# Fitting a minibinder to ribonuclease H

How can a small protein cover exposed tryptophans and other greasy side chains when charged residues lie all around them? Nonpolar surfaces favor close packing away from water, while charged groups need either water or a polar partner. This site on ribonuclease H, from the Rhizobium/Agrobacterium group, asks a binder to accommodate both.

The target sequence is: MNQLAHPAISGPFHIYVDGSYDPALKRGGWAFAVVDGDAIIETRSGRCDVTSNNTIELLAALQASEWAVAEAAAQQVIIWTDSRHVFEGCDRWRHIWKNNGWRRYSPNPRSRNRALVDAPLWKRLSDCLETHQSLRVEWCKGHDGNAGNERADALANAARDAGA

The starting binder, 67 residues long, is: MDELYKEIKRLAKKKEITKKDYQKLVKLAKKAGFPEEDIHYILIEMLVDEMGVDNFDEAIERLEKFR

The two are predicted to dock like this:
Amino acid sequence: MNQLAHPAISGPFHIYVDGSYDPALKRGGWAFAVVDGDAIIETRSGRCDVTSNNTIELLAALQASEWAVAEAAAQQVIIWTDSRHVFEGCDRWRHIWKNNGWRRYSPNPRSRNRALVDAPLWKRLSDCLETHQSLRVEWCKGHDGNAGNERADALANAARDAGA
Amino acid sequence: MDELYKEIKRLAKKKEITKKDYQKLVKLAKKAGFPEEDIHYILIEMLVDEMGVDNFDEAIERLEKFR
Repeated sequence: MNQLAHPAISGPFHIYVDGSYDPALKRGGWAFAVVDGDAIIETRSGRCDVTSNNTIELLAALQASEWAVAEAAAQQVIIWTDSRHVFEGCDRWRHIWKNNGWRRYSPNPRSRNRALVDAPLWKRLSDCLETHQSLRVEWCKGHDGNAGNERADALANAARDAGA
Repeated sequence: MDELYKEIKRLAKKKEITKKDYQKLVKLAKKAGFPEEDIHYILIEMLVDEMGVDNFDEAIERLEKFR
């Protein structure tokens, strides 16, 4: 008995991202690991001078999102972050910020210095999510024993610590 | 708007936010014109601004139970 031919779509790629930050050196490492079924099929990582953990976590998600747009446009893709900041930004805040000219709303005139931190990175990430209709970002608890998550963690730490 | 900001500043100094506090924040945010579906997230962002960026997870946790 022949089954209906399905034009899509194997199950989603799962991309685990992680950022690792050294506040003393103002240095971070970002990484992602792409998982298809039981296999890690792609990894990327890099070092970046940054001033906050939030920035390096955001950069990790951005790198994974840009990879998904370029290399996995026809796939469902789920990016897993252990950053609530990244998750909440992707889930809701990006729409609020975009509707407000990529600035935080404030009734207090003195809050002009409360411009959206990392606005250019958020714009790029938001563009990826709008471009790739089957790409989404979800939250997961870190250090959950998942091989992809553990691999991204190790790569981010290694990238952070790599010699100049 | 000023009322919302002042209430957020007051609550940022406390260890807990009660259901009554949250309901007041929501009412003030609606009065300020924010869409209802955005209010929870706007309140988190404002609380983080007053508590400091390193307290992001704490701000979420304080408000999460009311969503």

All structures here are modelled, so read every effect on binding as a prediction, with no measurement behind it. Each variant makes one edit to the reference, meaning the best design so far.

At the start, the binder's helix 3 lies across target W93, I96 and W97 and reaches the loop bearing R104. Its helix 4 meets target R84, H85 and W93, and its helix 1 touches the target loop at P107.

## Around the rim and along helix 3

Q: If you try Y5F in the binder's helix 1, what outcome for binding do you anticipate?

A: Essentially no change is predicted. Y5 rests against target P107 and N108, and phenylalanine rests against N108 and P109. The hydroxyl makes no hydrogen bond to the target, so either ring seems adequate. The reference keeps Y5.

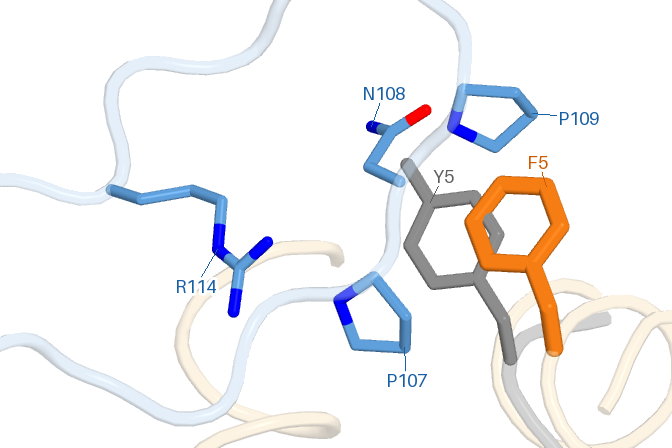
Binder edit Y5F beside target P107, N108, P109 and R114, with the old side chain gray, the new one orange and target residues blue. Each close-up shows one of several predicted models, with close polar atoms joined by dashes; a bond that most other predictions lack is treated as absent in the text.

Q: Is I60Q, in helix 4, expected to enhance or reduce affinity?

A: It is expected to reduce it. I60 packs against target R84, whose long hydrocarbon stem can serve as a nonpolar surface. Polar glutamine may cover it less well, but this variant yields no reliable bound arrangement in which to check. I60 stays.

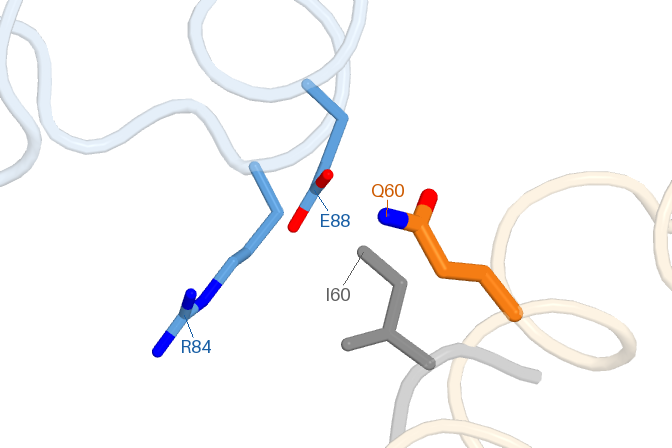
Binder edit I60Q near target R84 and E88.

Q: Is the Y41R variant, altered in helix 3, a weaker or stronger partner for the target?

A: Weaker, the prediction suggests. Y41 lies against target R92, W93 and I96, with a backbone hydrogen bond to W93. A positive charge is plausibly unwelcome beside R92, although the model cannot place this variant with confidence. Y41 stays.

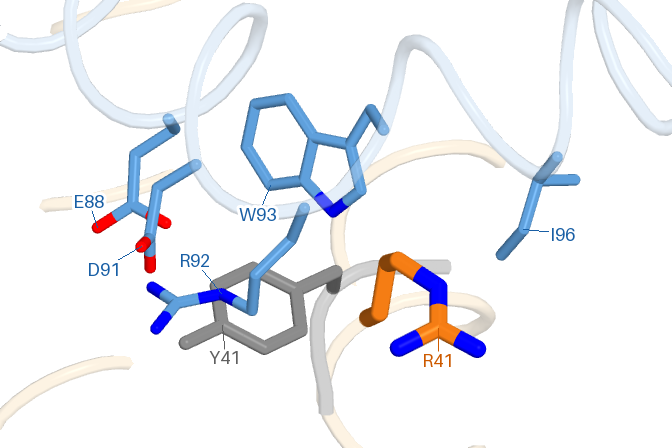
Binder edit Y41R with target E88, D91, R92, W93 and I96.

Q: Does D49V, farther along helix 3, weaken or strengthen the binder's grip?

A: It weakens the predicted grip. D49 packs against target R104 and forms salt bridges with R104 and R114. Valine cannot pair with either charge, which is a likely cause, though the variant's position on the target is uncertain. D49 is retained.

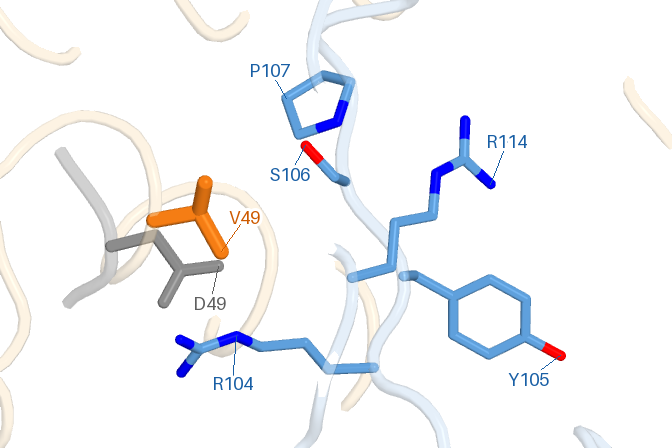
Binder edit D49V beside target R104, Y105, S106, P107 and R114.

## Helix 4 and target R84 and E88

Q: Would I60Y tighten or loosen the grip on the target?

A: Tighten it, according to the model. Where isoleucine touches only target R84, tyrosine packs against both R84 and E88 and hydrogen-bonds to E88. A ring with a polar tip seems well matched to side chains that have hydrocarbon stems and charged ends. The gain comes even though binder E64 now sits near the like charge of E88. I60Y enters the reference.

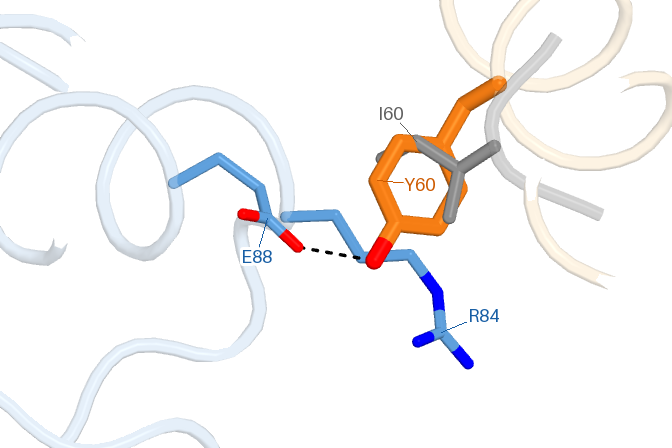
Binder edit I60Y with target R84 and E88.

Q: How does Y60F look for binding?

A: Poor, as predicted binding deteriorates. Phenylalanine still packs against target R84 and E88 but cannot make the hydrogen bond. Binder R67 also loses its salt bridge with E88, while E64 is no longer close to that residue. Since the edit removes only the hydroxyl, that group appears to matter here, directly or by positioning its neighbors. Y60 stays.

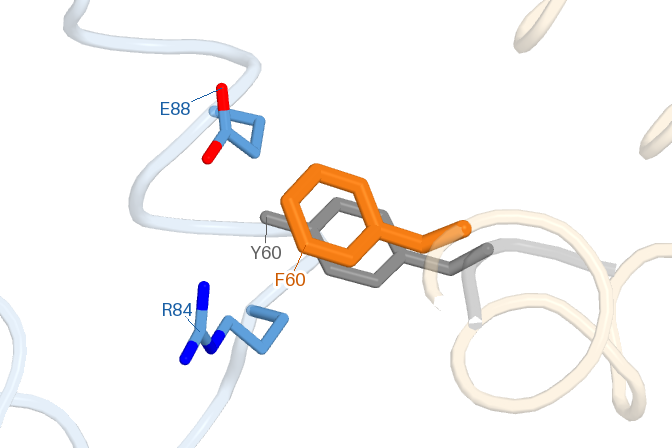
Binder edit Y60F with target R84 and E88.

## Helices 3 and 4 around target W93

Q: If you try V48I in helix 3, what do you anticipate for binding?

A: A large predicted improvement. Neither valine nor isoleucine makes steady contact with the target at this stage, so direct contacts do not explain it. Elsewhere, binder P35 gains packing on target Y105, and binder D57 packs against R84 and hydrogen-bonds to its backbone, while binder E61 loses a salt bridge with R84. Perhaps the extra carbon adjusts how the binder's helices sit together. V48I is carried forward.

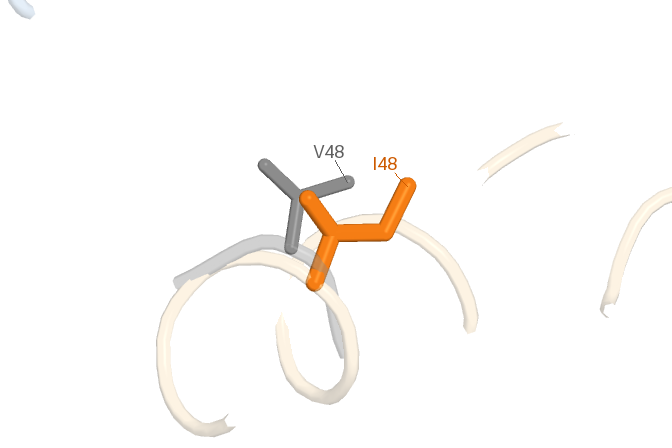
Binder edit V48I, with no target residue close enough to be drawn.

Q: Is F56Y, in helix 4, expected to be affinity-enhancing or affinity-reducing?

A: Expected to be strongly reducing. F56 packs against target H85 and W93, and with tyrosine the model finds no dependable way to seat the binder. A hydroxyl needs room and a polar partner, and this spot may offer neither. F56 stays.

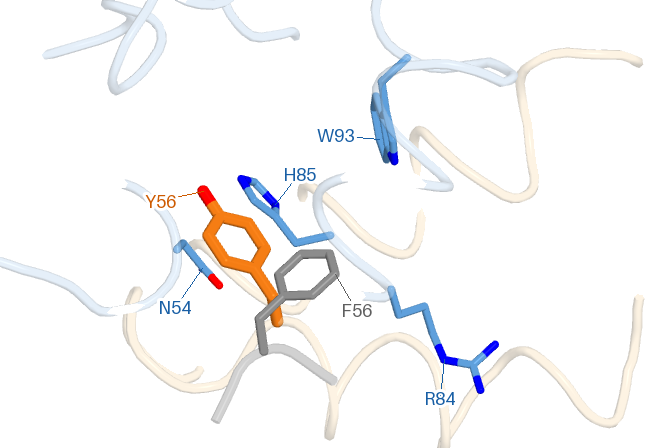
Binder edit F56Y among target N54, R84, H85 and W93.

Q: Does E45M, in the middle of helix 3, make a weaker or stronger partner?

A: Stronger, it appears from the model. E45 packs against target W93, W97 and R104 and hydrogen-bonds to W97. Methionine gives up that bond and the R104 contact, but touches W93, I96, W97 and Y105. A flexible, uncharged chain probably suits this largely aromatic patch better than a carboxylate does.

The binder also shifts. Its I42 gains contact with target I96, I48 now reaches W93, and D49 hydrogen-bonds to S106. In exchange, binder P35 leaves Y105, M46 leaves S106, and Y41 loses its backbone hydrogen bond to W93. E45M joins I60Y and V48I in the reference.

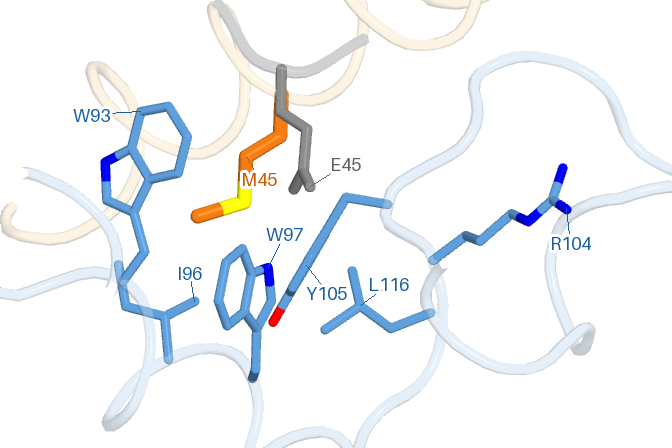
Binder edit E45M with target W93, I96, W97, R104, Y105 and L116.

Q: Can you tell whether Y60K weakens or strengthens the grip?

A: It weakens it in the prediction. Y60 now packs against target R84, E88 and W93, alongside its hydrogen bond to E88. Lysine touches E88 and forms a salt bridge with it, but loses R84 and W93. Binder F56 gains contact with E88 and binder E64 is no longer near it, yet these changes do not compensate. Taken with the phenylalanine variant, this suggests that position 60 benefits from both ring and hydroxyl. Y60 is kept.

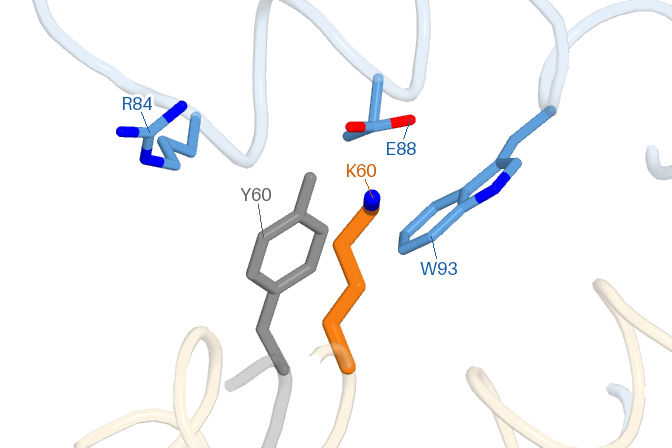
Binder edit Y60K with target R84, E88 and W93.

## Helix 3 beside target R92 and I96

Q: On the present reference, would Y41R tighten or loosen the grip?

A: Loosen it greatly, the model indicates. Y41 here hydrogen-bonds to target R92 and packs against R92, W93 and I96. Arginine instead forms salt bridges with target E88 and D91, close to the like charge of R92, and the binder shifts.

Binder D38 trades its packing on I96 for a salt bridge with R92, while Y5 gains contact with S106 and D49 with R104. However, binder I8 comes off P107 and F34 comes off Y105. The new charge pairs seem to be bought at the expense of the wider fit. Y41 stays.

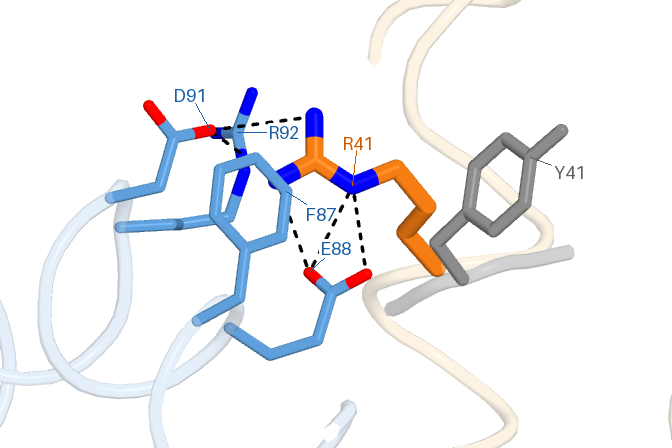
Binder edit Y41R with target F87, E88, D91 and R92, the old binder laid onto the new pose.

Q: How does M45T look for binding?

A: Very poor, with a steep predicted decline. Threonine hydrogen-bonds to target W97, as glutamate does, but of methionine's packing partners, W93, I96, W97 and Y105, it keeps only Y105. The binder moves, gaining a backbone hydrogen bond between its E37 and target R92, while its I8 loses packing on P107 and D49 loses packing on S106 and P107. Across the residues tried at position 45, nonpolar coverage appears to count for more than a bond to W97. M45 remains.

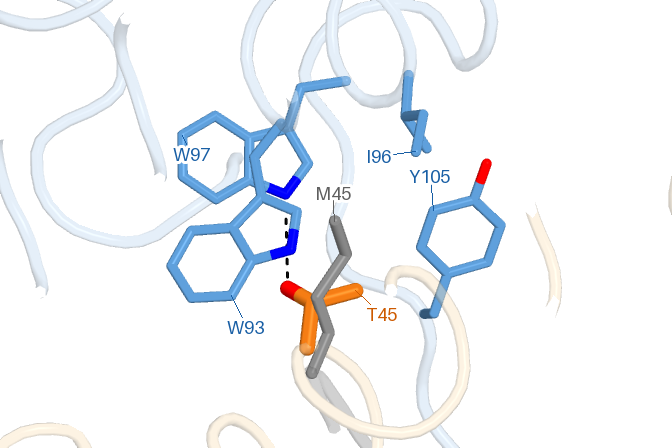
Binder edit M45T with target W93, I96, W97 and Y105.

Q: If you try I42M, a turn earlier in helix 3, what outcome do you expect?

A: A large decline in predicted binding. I42 touches both target I96 and Y105, whereas methionine touches only Y105. Binder I48 and Y60 also lose contact with W93, and D49 with P107. Both side chains are nonpolar, so shape is the likely difference: compact, branched isoleucine may wedge in where a flexible chain does not. I42 is retained.

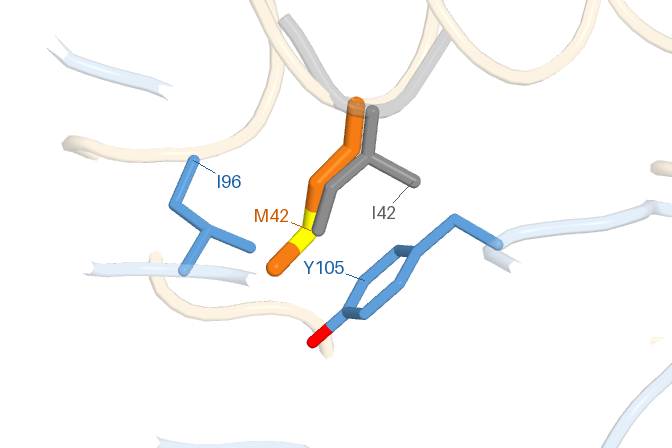
Binder edit I42M with target I96 and Y105.

## Either side of target W93

Q: Is F56L expected to enhance or reduce affinity?

A: It is expected to reduce it sharply. In this reference, F56 packs against target R84, H85 and W93. Leucine keeps R84 and H85 but loses the tryptophan, suggesting that a smaller side chain fills this space less well. F56 stays.

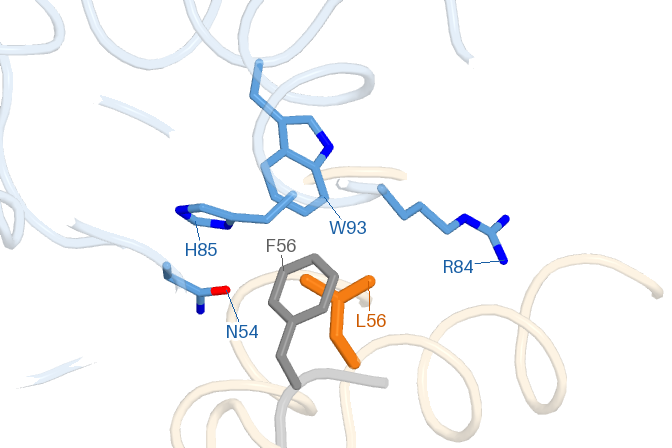
Binder edit F56L among target N54, R84, H85 and W93.

Q: Is the F56I variant a weaker or stronger partner?

A: Much weaker, as modelled. Isoleucine touches the same target residues as phenylalanine, R84, H85 and W93, so merely reaching W93 is not enough. Binder Y60 gains a hydrogen bond to W93, binder Y41 loses its packing there, and binder E64 is no longer close to E88. These changes do not clearly explain so large a drop. Together, the tyrosine, leucine and isoleucine variants point to a need for a flat ring with no polar tip. F56 is kept.

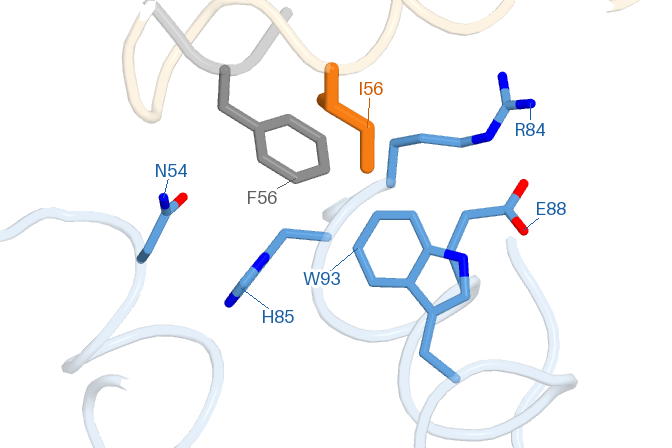
Binder edit F56I among target N54, R84, H85, E88 and W93.

Q: Does Y41G weaken or strengthen this binder's grip?

A: Neither, as the predicted grip is essentially unchanged. Glycine gives up tyrosine's hydrogen bond to target R92 and its packing against R92, W93 and I96, leaving only a graze of W93. The contacts do not explain this tolerance, but it shows that a well-connected side chain can be dispensable in the prediction. With no clear gain, the reference keeps Y41.

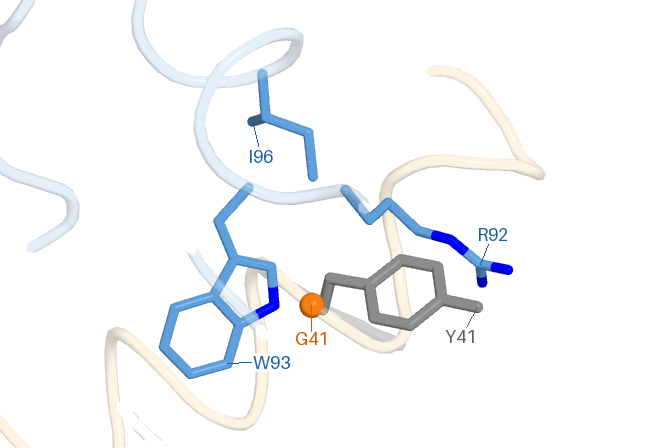
Binder edit Y41G with target R92, W93 and I96.

Q: Would Y41M tighten or loosen the grip?

A: Loosen it markedly, in the model. Methionine still packs against target R92, W93 and I96, without the hydrogen bond to R92. Glycine lacks that bond too, so its loss is an unlikely explanation. Although binder D57 gains packing and a backbone hydrogen bond at R84, binder I44 and I48 lose W93, and M45 loses I96. Methionine, like arginine, may disturb neighboring contacts in a way that glycine does not. Y41 stays.

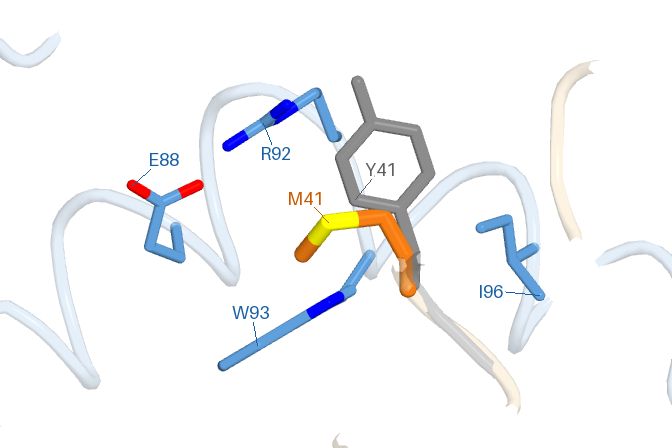
Binder edit Y41M with target E88, R92, W93 and I96.

## The whole interface

The best design carries I60Y, V48I and E45M. It is predicted to bind far better than the start, and its interface is modelled with confidence.

Its sequence is: MDELYKEIKRLAKKKEITKKDYQKLVKLAKKAGFPEEDIHYILIMMLIDEMGVDNFDEAYERLEKFR

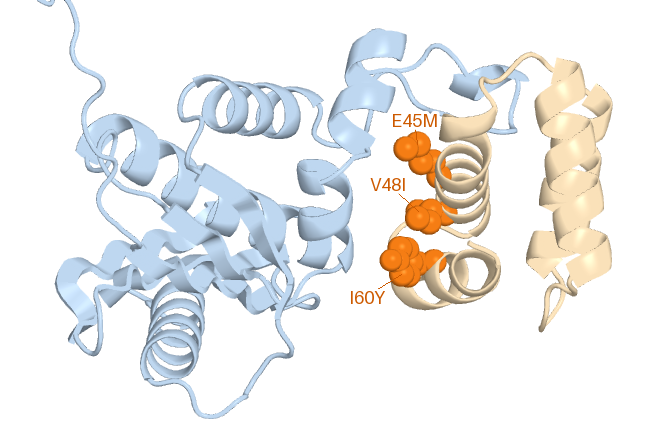
The whole final complex, with the target pale blue, the binder pale orange and the side chains that differ from the start as orange spheres.

What does this target want from a binder? The predictions favor close nonpolar packing over target W93, I96, W97 and Y105. That calls for long, flexible methionine at binder position 45, branched isoleucine at 42 and phenylalanine at 56. They also favor isoleucine over valine at 48, where the benefit seems at first indirect, although it touches W93 in the final complex.

At the charged rim, the predictions favor tyrosine at binder position 60, whose ring packs against target R84 and W93 and whose hydroxyl can bond to E88. They favor keeping aspartate at 49, next to target R104 and S106. Binder position 5 accepts tyrosine or phenylalanine, and position 41 accepts tyrosine or glycine.

The models argue against arginine or methionine at 41, methionine at 42, the polar residues tried at 45 and valine at 49. At 56, they disfavor adding a hydroxyl or giving up the ring, and at 60, glutamine, lysine or loss of the hydroxyl. Above all, they warn against trading broad packing for a new salt bridge or hydrogen bond.